# Mutating an antibody Fv against an ACT domain-containing protein

The surface covered by this antibody was mostly helical: one target helix ran from charged side chains into a patch of small and nonpolar ones, with a second helix and a short strand alongside. The target was an ACT domain-containing protein from Hyphomicrobiales, possibly just one domain of it. All structures were predicted, and every verdict on binding was computed from them, not measured.

Target sequence: MTNLAQPFVLTLTCDDRAGIVAAVTSQLHVLDTNIVESNQYWDRATNCFFMRIAFTPSGETSADRIERGLAPVLGQFEMQGRLIDCRKVTS

Starting Fv: VH: EVQLQQSGPELVKPGASVKISCKASGYSNTIYDINWMKQSPEKSLEWIGEISMNKGTTTDNQKFKAKATLTVDKSSSTAYMQLKSLTSEDSAVYYCARSDFGYWGQGTSVTVSS VL: DIVLTQSPASLAVSLGQRATISCRASESLDGYGFNALQWYQQKPGQPPKVLIYAISNLQSGVPARFSGSGSGTDFSLNIHPVEEDDIAMYFCQQESVDSVTFGGGTKLEIK

In silico complex, binder last:
Amino acid sequence: MTNLAQPFVLTLTCDDRAGIVAAVTSQLHVLDTNIVESNQYWDRATNCFFMRIAFTPSGETSADRIERGLAPVLGQFEMQGRLIDCRKVTS
Amino acid sequence: EVQLQQSGPELVKPGASVKISCKASGYSNTIYDINWMKQSPEKSLEWIGEISMNKGTTTDNQKFKAKATLTVDKSSSTAYMQLKSLTSEDSAVYYCARSDFGYWGQGTSVTVSS
Amino acid sequence: DIVLTQSPASLAVSLGQRATISCRASESLDGYGFNALQWYQQKPGQPPKVLIYAISNLQSGVPARFSGSGSGTDFSLNIHPVEEDDIAMYFCQQESVDSVTFGGGTKLEIK
Repeated sequence: MTNLAQPFVLTLTCDDRAGIVAAVTSQLHVLDTNIVESNQYWDRATNCFFMRIAFTPSGETSADRIERGLAPVLGQFEMQGRLIDCRKVTS
Repeated sequence: EVQLQQSGPELVKPGASVKISCKASGYSNTIYDINWMKQSPEKSLEWIGEISMNKGTTTDNQKFKAKATLTVDKSSSTAYMQLKSLTSEDSAVYYCARSDFGYWGQGTSVTVSS
Repeated sequence: DIVLTQSPASLAVSLGQRATISCRASESLDGYGFNALQWYQQKPGQPPKVLIYAISNLQSGVPARFSGSGSGTDFSLNIHPVEEDDIAMYFCQQESVDSVTFGGGTKLEIK
């Protein structure tokens, strides 16, 4: 059954390193989320990696829980990141 | 470069309050929170709680809920921890750390003496 | 809260030999992913420094002579070969959704 309510959008930037996509998507799985869309871009001239992931929670997952769970992965790859809760985008 | 700079050491009397600061710099994202830890001389590290720099929301260790109050000033990228009703058992080094625990402040020594 | 019990509390090892520090959790940490179990080194007058994250992953810049292993409730930090620079306190740590706990620490000395 498709969850139509509460997408989150995660955007990430960092220097390119092996294993980023695997680490991020694995941690999202641990956090009981369902990935809806994933886009990655590599700029080899600047060695920059960009990733945008849209995903929905499996019920009980909150934005705060997702942020706490993602912090270690973001820190390991020295990523800058932003999590947007699309249910609350009114301003 | 990521840095967490804490305020200097405190020497205070029993019953007083102190406010420790932790200024974060060198990174820009909304996902990292600030965690606070206590380390007494003969004890392991104890987690006090976590505060969102962006939202000001907290997750507190119940053991410290009556002792510690966490706040932030988003405009200066500074987190604060206020310890109240101090006793000798509150004498410790207090650390702030980014929520990935990869970056820690230098520690703030609090000494409570009569 | 999850209780982490480290052993031994103090350990003396000859240079070049192997040091093994144990951490036991009061409940299984399976399924925690990157939040499972971390290892830290703390030298006098300094904050803790992460060595190992997610049980067995070496933090960038940490020498390969450090390694972590374990699953379920039983975890180990291994240092081989032990060098003079390794004299420090070592802590295990876990984080769950609503709490963070640390082991009691292990002091490593060179004999």

Numbering is sequential along each chain, not by an antibody scheme. Binder residues are labelled heavy or light. Each trial was built on the incumbent, the best design so far, and compared with it.

## Trial 1: heavy Ser28Arg + Tyr32Trp

In CDR-H1, heavy Ser28 grazed target Gln80. Heavy Tyr32 lay against target Ala71, Leu74 and Gly75 and hydrogen-bonded to the backbone of Leu74, Gly75 and Met79. The variant ranked worse. It could not be placed reliably, so crowding by either larger side chain was only a possibility.

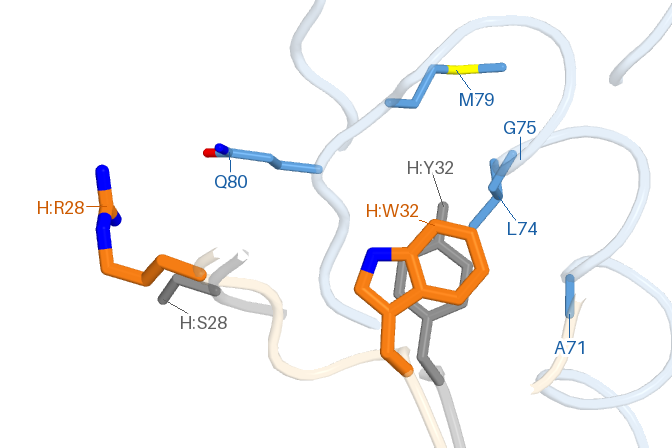
Heavy Tyr32Trp + Ser28Arg near target Leu74, Gly75 and Gln80, with old side chains gray, new ones orange and target residues blue. Each close-up shows one of several predicted models, with close polar atoms joined by dashes; the text goes by what most predictions agree on, which may be fewer bonds.

## Trial 2: heavy Asn35Asp + Asp100Glu + Tyr103Glu, light Val97Trp

Heavy Asn35 and Tyr103 brushed target Arg68 and Glu78, respectively, and heavy Asp100 rested on target Gly75. Light Val97, in CDR-L3, contacted target Arg65 and hydrogen-bonded through its backbone to Arg68. The predicted effect was strongly negative, and no dependable pose emerged. Acid near target Glu78 or the bulky tryptophan could have been responsible.

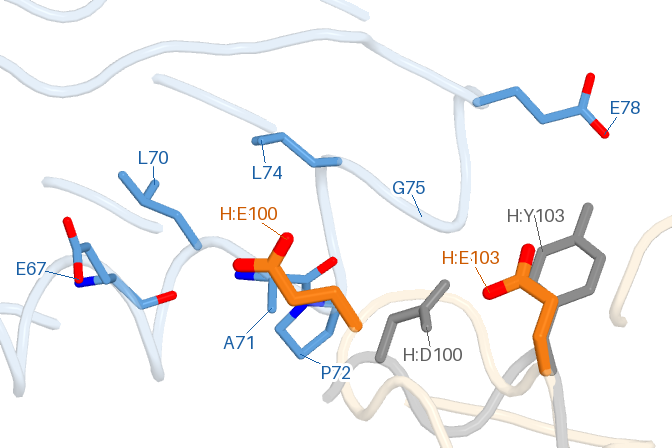
Heavy Asp100Glu + Tyr103Glu, laid onto the earlier pose, near target Gly75 and Glu78.

## Trial 3: heavy Asn29Ser + Thr30Glu

Heavy Asn29 had no consistent contact, while heavy Thr30 sat at the fringe of target Glu67, Gly81 and Arg82. The pair ranked far lower, with an uncertain binding mode. The new glutamate may have been repelled by target Glu67.

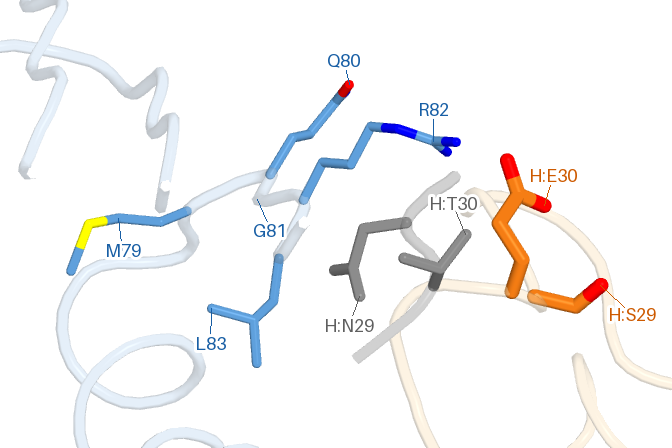
Heavy Thr30Glu + Asn29Ser, laid onto the earlier pose, beside target Gln80, Gly81 and Arg82.

## Trial 4: heavy Asp100Tyr

Heavy Asp100, in CDR-H3, lay on target Gly75. This mutation alone was predicted to diminish binding sharply, and the model no longer settled on a pose. Glycine lets a partner approach a helix closely, probably too closely here to fit a ring.

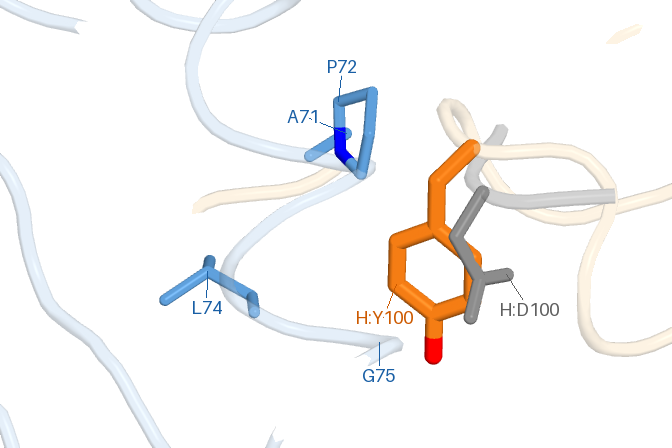
Heavy Asp100Tyr near target Pro72 and Gly75.

## Trial 5: heavy Asn29Ser

Heavy Asn29, which lacked a steady partner, was now changed alone. The ranking was essentially unchanged. The serine did contact target Gln80 and hydrogen-bond to the Gly81 backbone, but these additions brought no net gain. Its harmlessness pointed to Thr30Glu as the liability in trial 3.

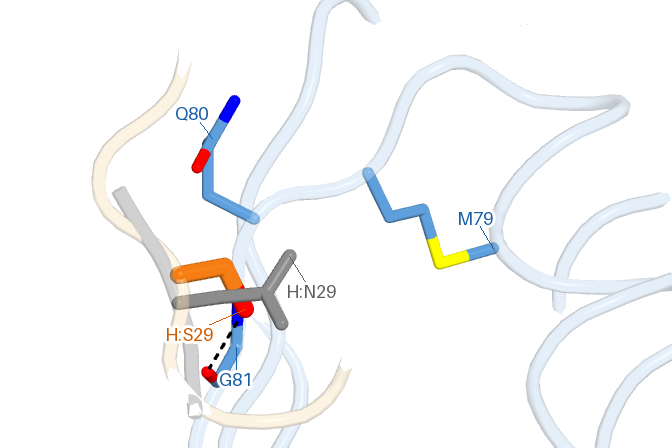
Heavy Asn29Ser beside target Gln80 and Gly81.

## Trial 6: heavy Glu50Asp + Ser99Tyr

Heavy Glu50, in CDR-H2, formed a salt bridge with target Arg68, and heavy Ser99 just reached target Ala71. The variant was expected to be a much weaker binder. Without a trustworthy pose, I could not separate a shortened reach to the arginine from a ring crowding the helix.

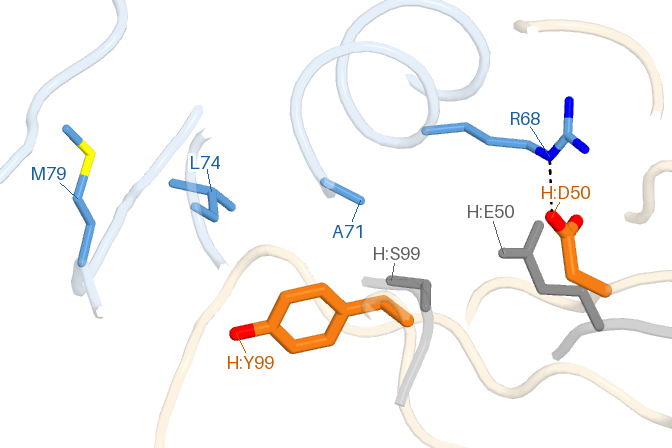
Heavy Ser99Tyr + Glu50Asp near target Arg68 and Ala71.

## Trial 7: light Gly33Asn + Gln59Thr

Light Gly33, in CDR-L1, skimmed target Gln27 and Val30; light Gln59, in CDR-L2, hydrogen-bonded to target Gln76. This combination ranked far worse and had no reliable placement. Losing glycine's backbone freedom might have disturbed the loop, though neither mutation was tested alone.

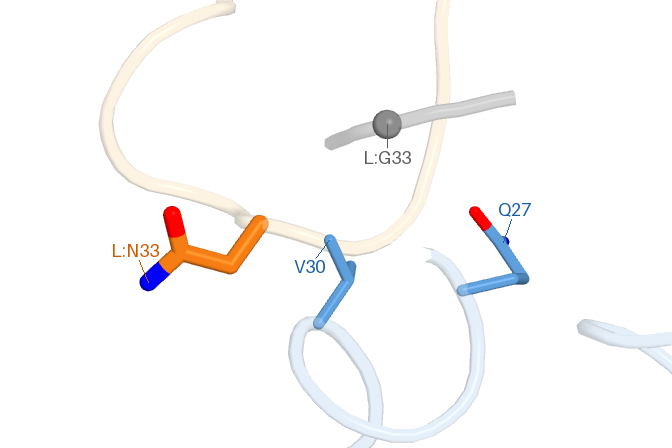
Light Gly33Asn, laid onto the earlier pose, near target Gln27 and Val30.

## Trial 8: heavy Asp33Phe

Heavy Asp33, in CDR-H1, held its negative charge close to target Glu67. The mutation was predicted to boost binding greatly, and the variant became the incumbent.

The phenylalanine lay against target Glu67, Arg68 and Ala71. It likely both relieved repulsion and covered nonpolar surface, since glutamate and arginine have hydrocarbon stems on which a ring can rest. The loop's contacts also shifted: heavy Ser28 and Asn29 gained hydrogen bonds along target Met79 to Gly81, while heavy Tyr32 let go of target Ala71 and Leu74.

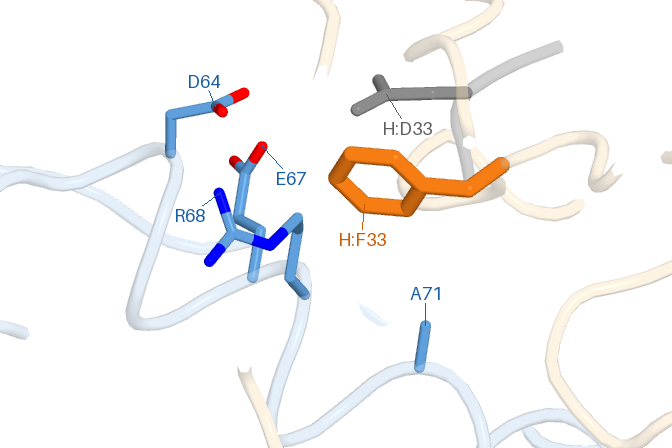
Heavy Asp33Phe with target Glu67, Arg68 and Ala71.

## Trial 9: heavy Ser28Thr + Asn29Ser + Tyr32Phe + Ser52Asn

Heavy Ser28 now hydrogen-bonded to target Gln80, and heavy Asn29 to the backbone of target Met79 and Gly81. Heavy Tyr32 had no lasting contact, and heavy Ser52 grazed target Asp64. The variant ranked higher, and all four mutations were carried forward.

Heavy Thr28 and Ser29 kept the bonds to target Gln80 and Gly81, and heavy Phe32 remained disengaged. Heavy Asn52 hydrogen-bonded to target Asp64 and Glu67, although the heavy Glu50 salt bridge dropped out. A neutral donor suits those two acids, making the asparagine a plausible but unproven contributor.

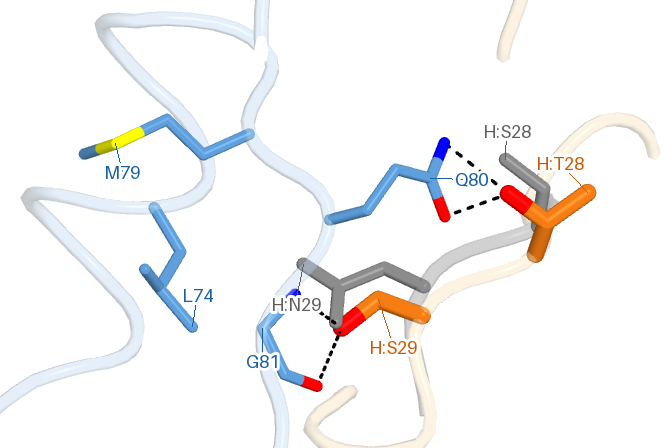
Heavy Asn29Ser + Ser28Thr beside target Met79, Gln80 and Gly81.

## Trial 10: heavy Ser29Thr, light Phe34Ala + Asn35Gln + Val97Gly

Heavy Ser29 bonded to the target Gly81 backbone, and light Asn35 brushed target Pro72. Light Phe34 nestled among target Ala23, Gln27, Val73, Gln76 and Phe77, while light Val97 contacted target Leu31, Arg65, Gly69 and Arg68. Predicted binding was greatly diminished.

Light Ala34 retained only a backbone bond to target Gln27, light Gly97 hardly reached the target, and heavy Thr29 lost the hydrogen bond. Light Gln35 picked up target Gly69, but stripping two hydrophobic side chains probably outweighed that.

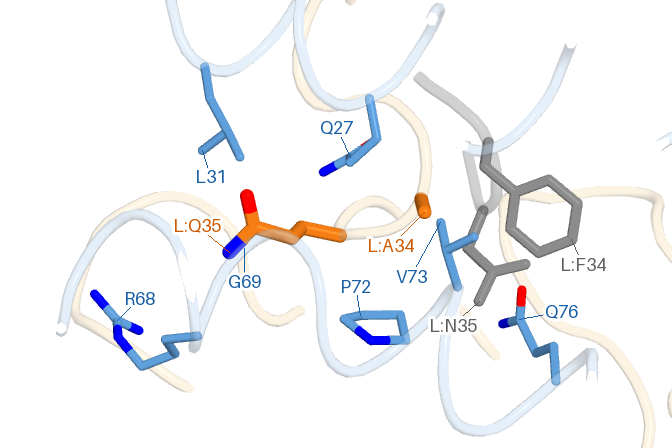
Light Phe34Ala + Asn35Gln near target Gln27, Gly69, Pro72 and Val73.

## Trial 11: heavy Ser99Gly + Asp100Asn, light Tyr32Lys + Asn35Lys

Heavy Ser99 sat on target Ala71 and Pro72; heavy Asp100 covered target Pro72, Gly75 and Gln76, bonding to the Gln76 backbone. Light Tyr32 skimmed target Gln27 and Val30, and light Asn35 skimmed target Pro72. The predicted effect was negative.

Light Lys35 gained contact with target Pro72 and a hydrogen bond to Gln76, while light Lys32 stayed peripheral. Heavy Gly99 lost most of its contact and heavy Asn100 lost target Gln76, suggesting that a looser CDR-H3 was the cost.

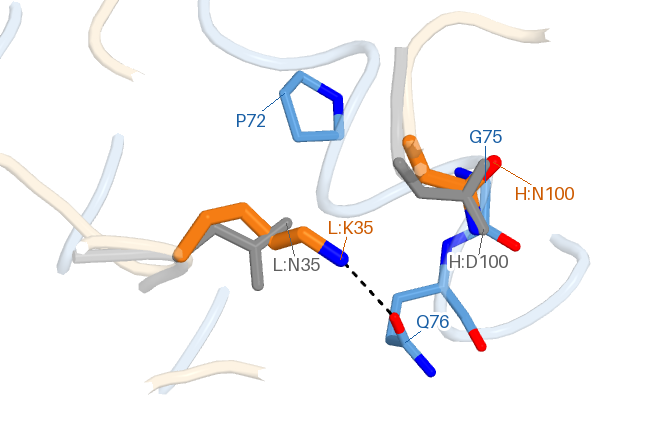
Heavy Asp100Asn and light Asn35Lys near target Pro72, Gly75 and Gln76.

## Trial 12: light Ala36Pro + Glu95Arg

Light Ala36, in CDR-L1, had no regular partner. Light Glu95, in CDR-L3, lay against target Pro72, no longer showing its original salt bridge to Arg68. This variant was expected to be a stronger binder and took over as incumbent.

The contacts did not explain why: light Arg95 also lay against target Pro72, and light Pro36 made no steady contact. Proline might have stiffened the loop, but that was conjecture.

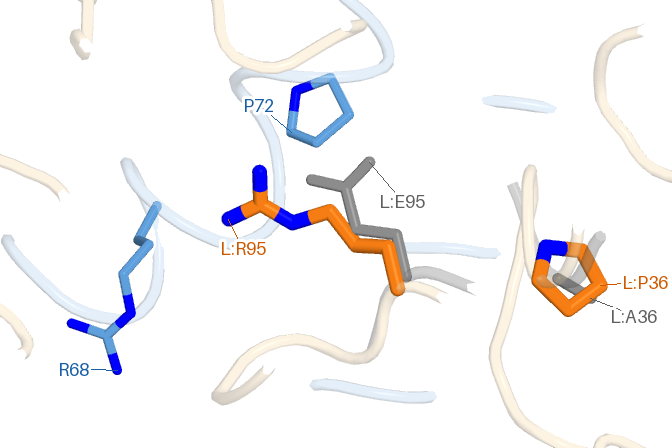
Light Glu95Arg + Ala36Pro near target Arg68 and Pro72.

## Trial 13: heavy Thr59Ser + Ser99Arg, light Tyr32Arg + Asn35Leu

Heavy Thr59 touched and hydrogen-bonded to target Arg68, and heavy Ser99 rested on target Ala71 and Pro72. Light Tyr32 grazed target Gln27 and Val30, and light Asn35 grazed target Gln76. Together the mutations ranked lower.

Heavy Ser59 lost the hydrogen bond, light Leu35 met target Pro72, and light Arg32 remained marginal. Heavy Arg99 added contact with target Arg68, including a bond to its backbone, while heavy Asp100 lost target Gln76. Bringing two arginines together may have offset the added contacts.

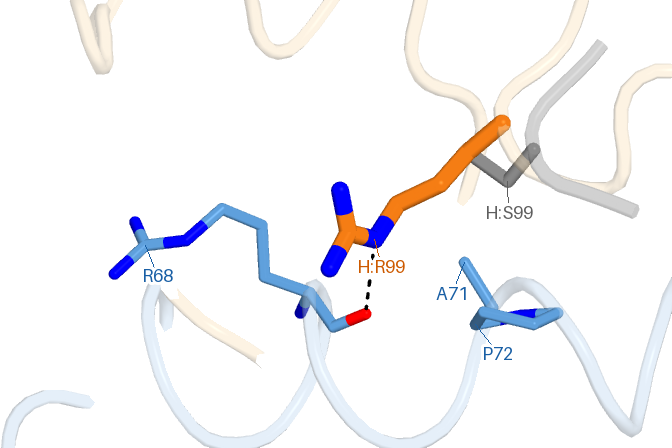
Heavy Ser99Arg with target Arg68, Ala71 and Pro72.

## Trial 14: light Gln59Lys

Light Gln59 hydrogen-bonded to target Gln76. With lysine there, the ranking held level and the incumbent stayed. The new side chain scarcely reached Gln76, so that bond appeared dispensable, which cast more suspicion on Gly33Asn in trial 7.

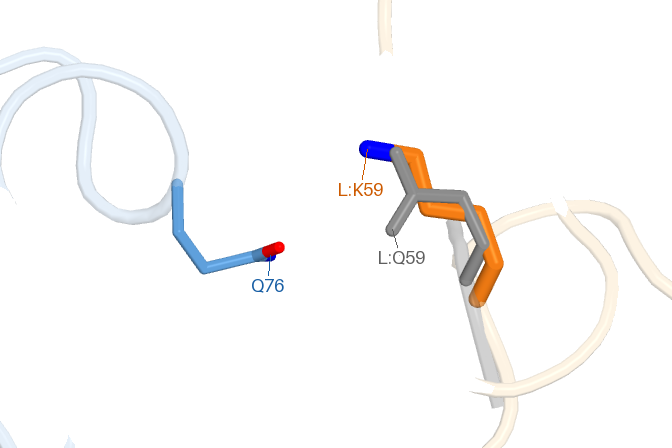
Light Gln59Lys near target Gln76.

## Trial 15: light Tyr32Leu

Light Tyr32 lay at the edge of target Gln27 and Val30. The predicted effect was neutral, and the mutation was not kept. Leucine made the same glancing contacts, as expected at a rim position contributing little.

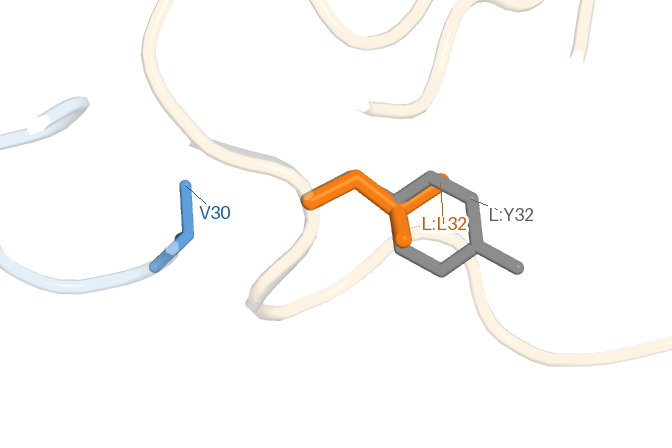
Light Tyr32Leu near target Val30.

## Trial 16: heavy Thr59Ser

Heavy Thr59, in CDR-H2, leaned on target Arg68 and hydrogen-bonded to it. The variant ranked about equal and did not replace the incumbent. Serine kept the contact without the bond, suggesting that the drop in trial 13 came from the other mutations.

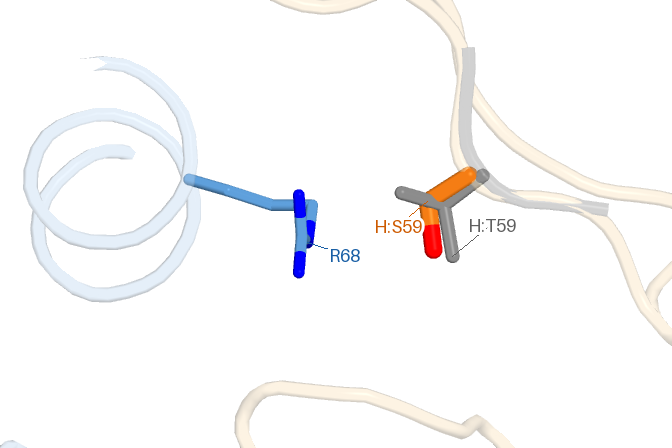
Heavy Thr59Ser beside target Arg68.

## The final design and what the target wants

The best design came from trial 12 and carried heavy Ser28Thr + Asn29Ser + Tyr32Phe + Asp33Phe + Ser52Asn with light Ala36Pro + Glu95Arg. It ranked far better than the start, and its interface was predicted with confidence.

Final Fv: VH: EVQLQQSGPELVKPGASVKISCKASGYTSTIFFINWMKQSPEKSLEWIGEINMNKGTTTDNQKFKAKATLTVDKSSSTAYMQLKSLTSEDSAVYYCARSDFGYWGQGTSVTVSS VL: DIVLTQSPASLAVSLGQRATISCRASESLDGYGFNPLQWYQQKPGQPPKVLIYAISNLQSGVPARFSGSGSGTDFSLNIHPVEEDDIAMYFCQQRSVDSVTFGGGTKLEIK

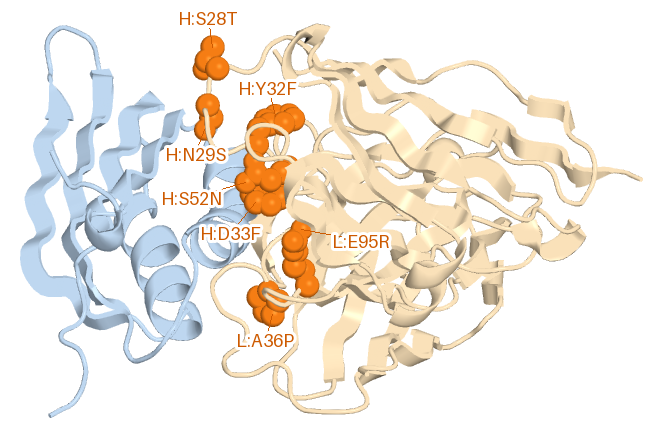
The whole final complex, with the target pale blue, the binder pale orange and side chains that differ from the start as orange spheres.

The predictions favored hydrophobic cover on the helices. Phenylalanine at heavy 33, over target Glu67, Arg68 and Ala71, was the one mutation to give a gain alone. Heavy Ile31 beside it, light Phe34 against target Val73 and Phe77, and light Val97 against target Leu31 completed that cover.

Around these, the models favored matched polar groups. Heavy Asn52 and Lys55 met the acidic patch of target Asp64 and Glu67, heavy Glu50 and light Asp98 paired with target Arg68, and heavy Arg98 paired with target Glu78. Small hydroxyl side chains at heavy 28 to 30 bonded to target Gln80 and Gly81. Compact serine and aspartate at heavy 99 and 100 fitted the stretch from target Ala71 to Gln76.

The predictions argued against acids at heavy 30 or 33 and a bulky ring at heavy 100. Less directly, they disfavored large side chains or glycine at heavy 99, replacing light Gly33, and trimming light Phe34 and Val97. Light 32, light 59 and heavy 59 tolerated the single mutations tried, with no predicted gain.